Fitting a nanobody to ribosomal protein bL17

The surface this nanobody covers lies on large ribosomal subunit protein bL17 from Prochlorococcus marinus. It runs across strands and neighbouring helices, where arginines, lysines and glutamates are interspersed with hydrophobic side chains.

The target sequence: MRHQLRIPLLSKPADQRKALLRGLTTQLIREGRVTTTKARAKALRNEAERMISLAKDGSLASRRRAIGYIYDKKLVHSLFEKAKERYGDREGGYTRIVRTVSRKGDNAQMAIIELV

The starting nanobody: ELQLVESGGGLVQAGGSLTVSCAASGDIFSRYNVGWSRQAPGKERELVAEISSSGSTTYADTVKGRFTISRDNAKNTLYLQMNSLKPEDTAMYYCAAYRRPRYGLGYTHWGQGTQVTVSG

Residues are numbered sequentially along each chain, without an antibody numbering scheme. At the start, the binder's framework lies against the target's strands, CDR2 reaches target Arg33, and CDR3 extends to target Leu79 and Arg86. All structures here are predictions, and each edit's effect is computed from them rather than measured. Every variant edits the baseline, the best binder so far, and is compared with it.

Q: What does Leu105Phe do in CDR3?

A: Predicted binding is improved, and this variant becomes the baseline. Leucine touches only target Leu79, whereas phenylalanine also rests against Ile29, Lys82, Arg86 and Tyr87, with a backbone hydrogen bond to Ser78. The broad ring probably fills the space among these helical residues better.

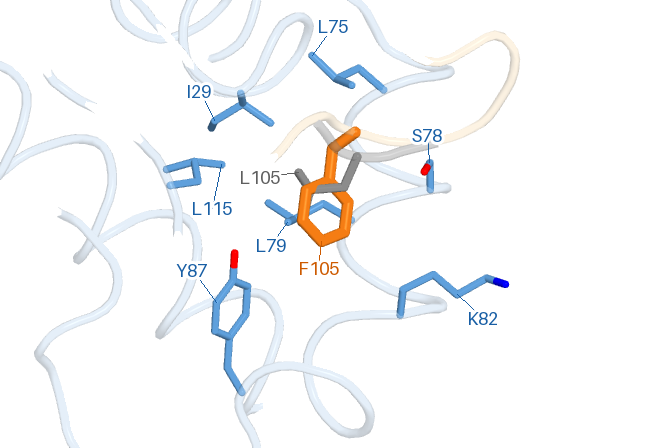
Leu105Phe near target Ile29, Leu79 and Tyr87, with the old side chain gray, the new one orange and target residues blue. The close-ups each come from a single predicted structure, whose polar contacts are dashed; a bond that most other predictions lack is treated as absent in the text.

Q: What happens with Tyr98Trp, Phe105Leu and Tyr107Ile, all in CDR3?

A: Together they reduce predicted binding. Tryptophan lacks Tyr98's hydrogen bond to target Arg33, leucine retains only target Ile29 and Leu79, and position 107 trades target Leu115 for Val116. This variant cannot separate their costs.

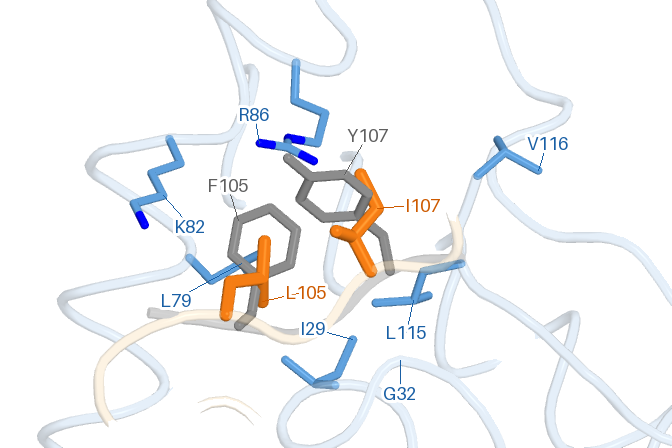
Phe105Leu and Tyr107Ile with target Leu79, Arg86 and Val116.

Q: How does Tyr107Thr fare alone?

A: Predicted binding is greatly reduced. Tyrosine lies against target Arg86 and Leu115, while threonine hydrogen-bonds to Arg86 but misses Leu115. Binder Glu44 also loses its salt bridge to target Arg99. The short side chain may cover too little surface.

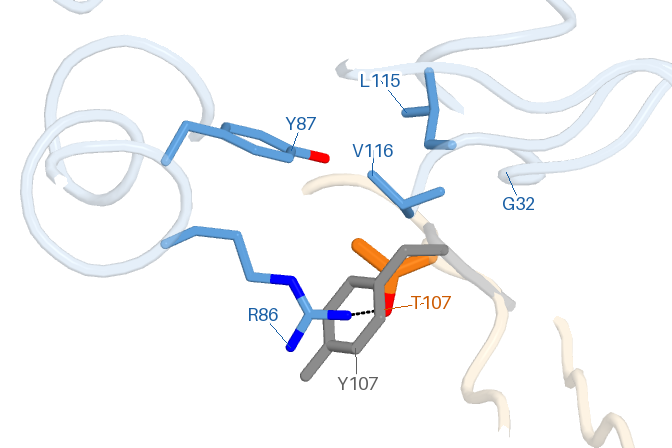
Tyr107Thr with target Arg86 and Leu115.

Q: What about the CDR3 charge edits Arg102Glu, Tyr103Asp and Tyr107Arg?

A: They improve predicted binding, and all three enter the baseline. Position 103, previously without a stable partner, gains a salt bridge to target Lys82 and a backbone hydrogen bond to Ser78. Position 102 stays out of contact. Arg107 sits against target Arg86 despite their like charges. The acids plausibly suit this basic surface, but no edit is tested alone.

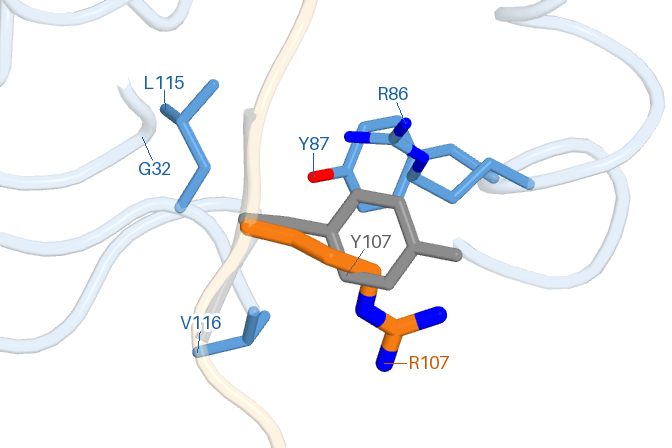
Tyr107Arg with target Arg86, Leu115 and Val116.

Q: How do Tyr98Trp, Phe105Leu and Arg107Ile affect this baseline?

A: The result is a large reduction in predicted binding. Position 98 loses its hydrogen bond to target Arg33, and leucine lacks the backbone bonds that Phe105 now makes to target Ile29, Arg30 and Arg86. Ile107 removes the like-charge pairing and reaches target Val116, apparently without making up the difference.

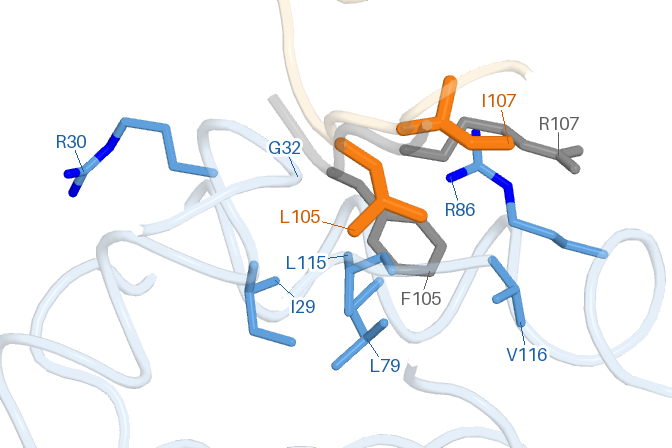
Phe105Leu and Arg107Ile with target Ile29, Arg30 and Arg86.

Q: What is the effect of Glu50Val in CDR2?

A: Predicted binding is reduced. Glutamate forms a salt bridge with Arg33 on a target strand, while valine finds no lasting contact. Binder Tyr98 also loses its hydrogen bond to that arginine, suggesting that the acid helps hold it in place.

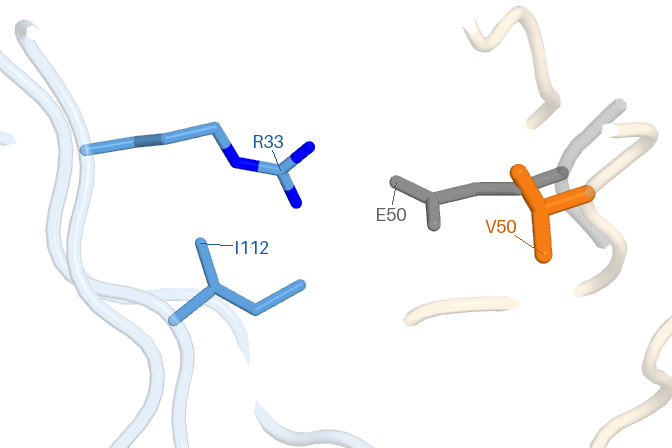
Glu50Val with target Arg33 and Ile112.

Q: And Gly106Leu in CDR3?

A: This edit sharply reduces predicted binding. Glycine's backbone hydrogen-bonds to target Ile29, Arg30 and Arg86. Leucine touches target Glu31 but keeps only the Arg30 bond. Having no side chain, glycine probably allows a close approach or backbone shape that larger residues cannot manage.

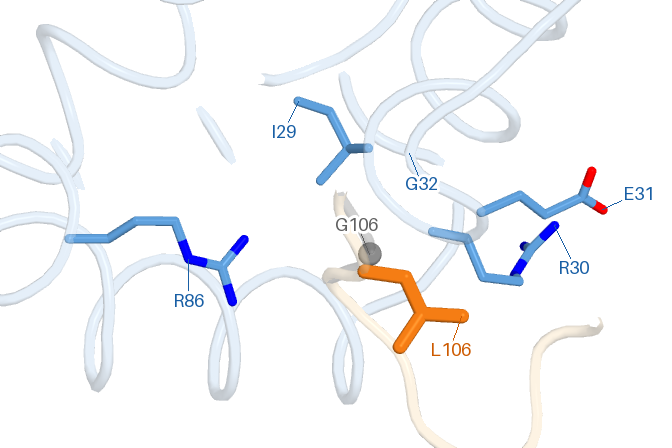
Gly106Leu with target Ile29, Arg30, Glu31 and Arg86.

Q: What follows from Ser53Pro in CDR2, with Phe105Gly and Arg107Ile?

A: Predicted binding is greatly reduced. Without its ring, position 105 leaves the helical patch and only grazes target Glu31. Ile107 meets target Arg86 and Val116, and position 53 has no consistent contact either way. The missing ring is the likeliest cause, though the edits come together.

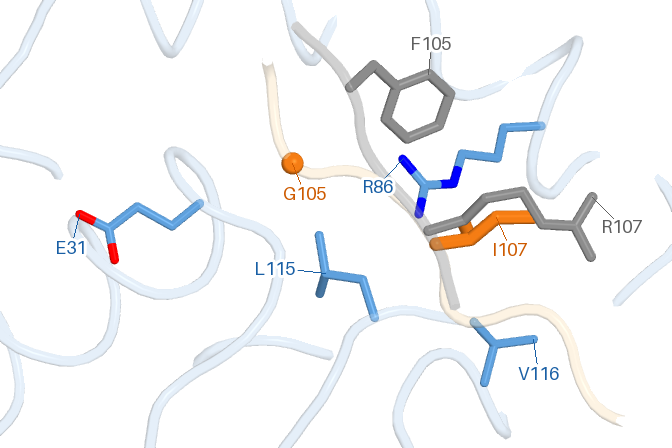
Phe105Gly and Arg107Ile near target Glu31 and Arg86, with the old binder overlaid on the new pose.

Q: How does Thr58Ile in CDR2 combine with Tyr98Trp and Pro101Lys?

A: There is a slight reduction in predicted binding. Trp98 stays against target Arg33 without tyrosine's hydrogen bond. Lys101 gives up proline's faint contact with target Arg30 and Glu31, and position 58 remains without a firm partner. The small effect hints that the Tyr98 bond is a modest contributor.

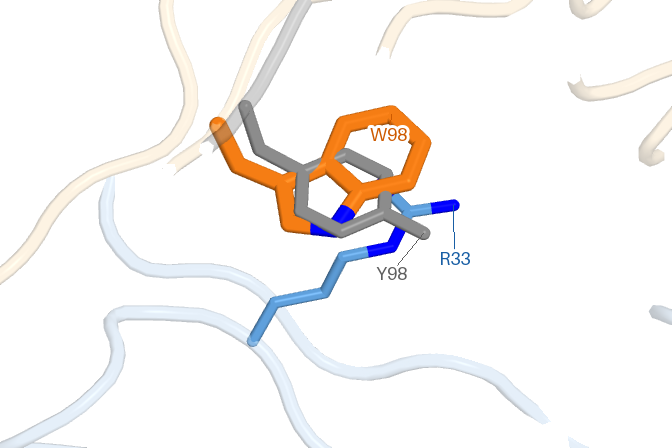
Tyr98Trp with target Arg33.

Q: What does Phe105Leu do by itself?

A: It reduces predicted binding. Leucine occupies much of the same patch, but loses target Ala83, Tyr87 and Leu115, along with the backbone bonds to Ile29 and Arg30. Both side chains are hydrophobic, so the ring's size and shape appear to make the difference.

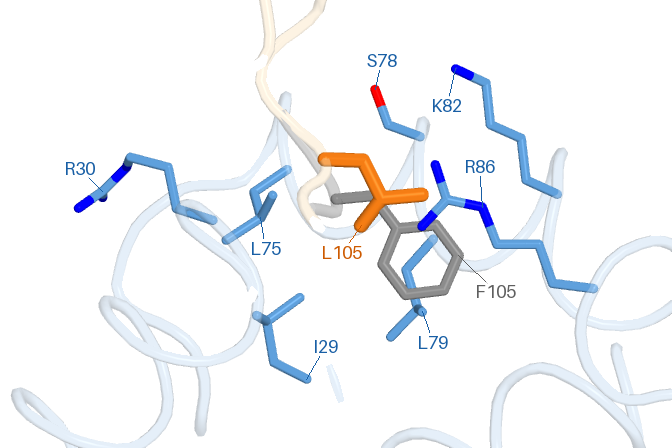
Phe105Leu with target Ile29, Leu79, Lys82 and Arg86.

Q: What comes of Ile28Thr in CDR1, with Arg100Val and Thr108Val in CDR3?

A: Predicted binding is improved, so all three carry forward. Val100 rests on target Glu31, where the baseline's arginine has no settled contact. Val108 keeps threonine's contact with target Glu114 and backbone bond to Leu115, and adds Arg33. Position 28 stays off the interface. The valines may suit the carbon stems of these charged target residues, though their separate contributions are unknown.

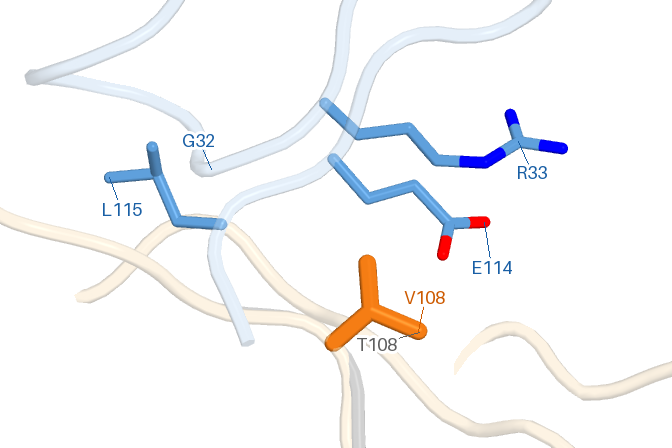
Thr108Val with target Arg33, Glu114 and Leu115.

Q: What if the edits are Phe105Met, Arg107Gln and Val108Phe?

A: Predicted binding is much reduced. Methionine preserves the backbone bonds at 105 but misses target Ala83, Tyr87 and Leu115. Glutamine keeps target Arg86 while losing Leu115 and Val116, which Arg107 reaches in this baseline. Phe108 has the same partners as valine. Thinner packing at 105 and 107 is a plausible explanation.

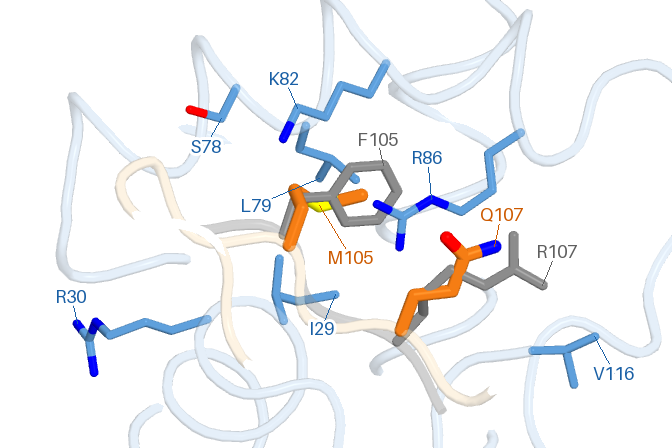
Phe105Met and Arg107Gln with target Leu79, Arg86 and Val116.

Q: How about Tyr98Glu, Phe105Ser and Gly106Tyr?

A: These greatly reduce predicted binding. The binder cannot be placed reliably, so no new contacts can explain the result. The edits remove the rings that lie against target Arg33 and the helices, and add bulk where the binder's backbone meets target Ile29 and Arg30.

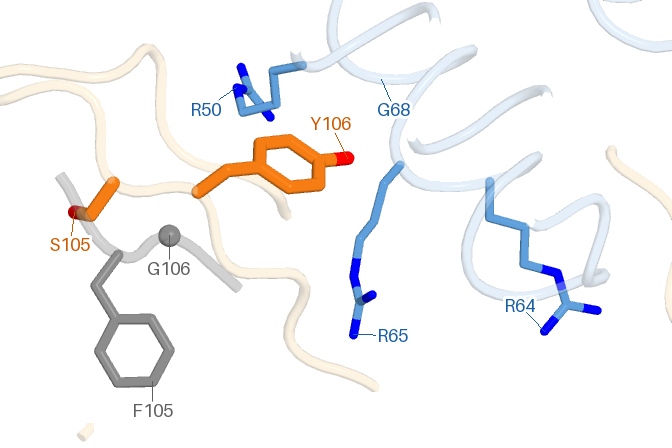
Phe105Ser and Gly106Tyr near target Arg50, Arg64 and Arg65, with the old binder overlaid on the new pose.

Q: What do Tyr98His, Val100Pro and Val108Thr do?

A: Predicted binding is slightly reduced. Histidine stays against target Arg33 but hydrogen-bonds to the backbone of Glu31 instead. Proline only brushes that glutamate, and threonine lacks valine's contact with target Arg33. Binder Pro101 now leans on target Glu31, which may soften the loss.

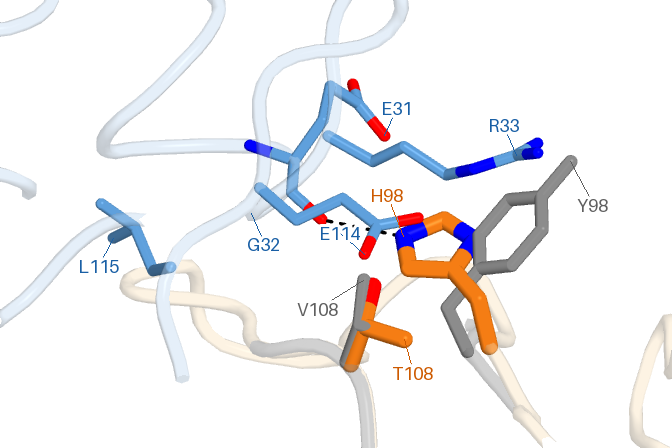
Val108Thr and Tyr98His with target Glu31, Arg33 and Glu114.

Q: Where do Tyr98Trp, Val100Arg and Phe105Leu lead?

A: They lead to reduced predicted binding. Arg100 makes a salt bridge with target Glu31, but Trp98 loses the hydrogen bond to target Arg33, and Leu105 no longer reaches target Ala83, Tyr87 or Leu115. The new charge pair does not seem to offset those losses.

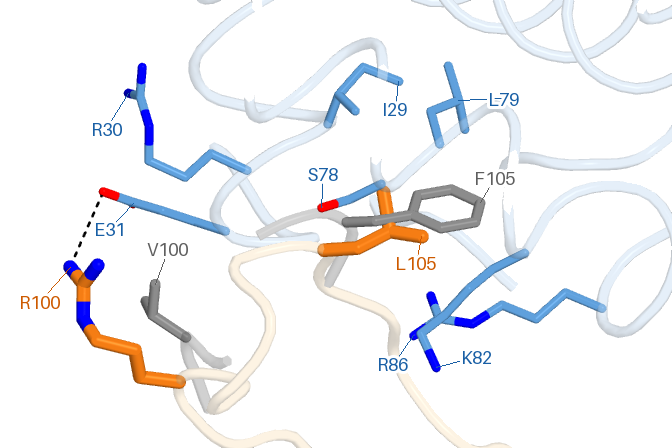
Phe105Leu and Val100Arg with target Glu31, Leu79 and Arg86.

Q: What results from Phe105Leu, Gly106Ala and Arg107Ile?

A: Predicted binding is reduced by a wide margin, and the modelled pose is too uncertain for its contacts to be read. In the baseline this stretch holds target Ile29, Arg30, Arg86 and Leu115. Earlier single edits make positions 105 and 106 reasonable suspects.

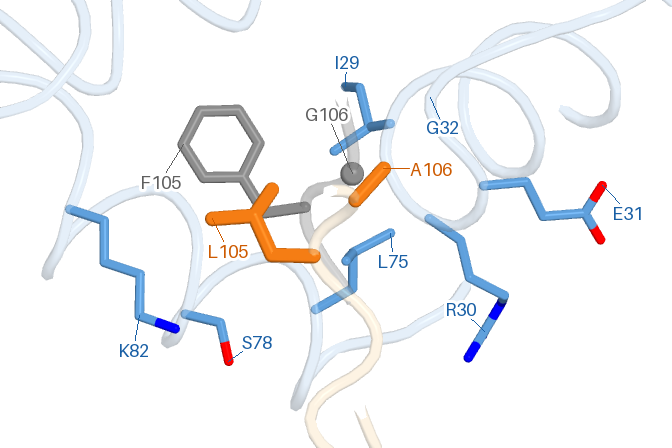
Phe105Leu and Gly106Ala with target Ile29, Arg30 and Lys82.

The best design overall carries Ile28Thr, Arg100Val, Arg102Glu, Tyr103Asp, Leu105Phe, Tyr107Arg and Thr108Val. Its predicted binding is greatly improved over the start, and its interface is modelled with confidence.

Its sequence: ELQLVESGGGLVQAGGSLTVSCAASGDTFSRYNVGWSRQAPGKERELVAEISSSGSTTYADTVKGRFTISRDNAKNTLYLQMNSLKPEDTAMYYCAAYRVPEDGFGRVHWGQGTQVTVSG

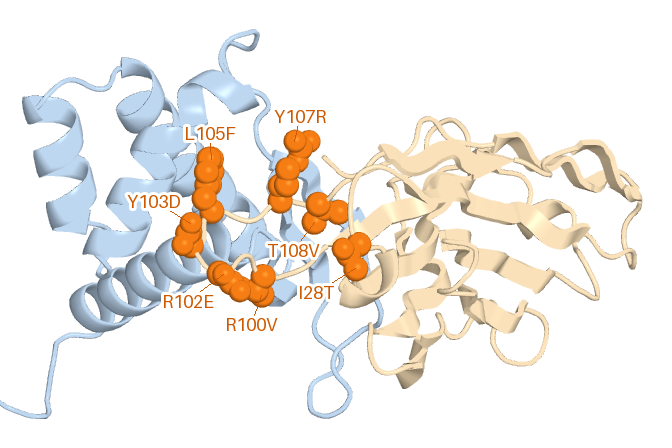
The final complex, with the target pale blue, the binder pale orange and side chains that differ from the start as orange spheres.

Against this target, the predictions favor a binder with phenylalanine at 105 to fill the helical patch, glycine at 106 for close backbone bonding, and glutamate at 50 to pair with target Arg33. Single edits support each choice. Position 107 appears to prefer a long side chain, tyrosine or arginine, that can span target Arg86 and Leu115. Tyrosine at 98, acids at 102 and 103, and valines at 100 and 108 are favored only on the evidence of grouped edits.

The binder's framework, never edited here, carries the rest: Glu44 and Glu46 pair with target Arg99, Arg45 and Leu47 bond to its backbone, and Trp110 covers target Arg96, Val98 and Glu114. The predictions argue against shrinking the binder's residue 105, adding bulk at 106, putting a short side chain at 107 or removing the acid at 50.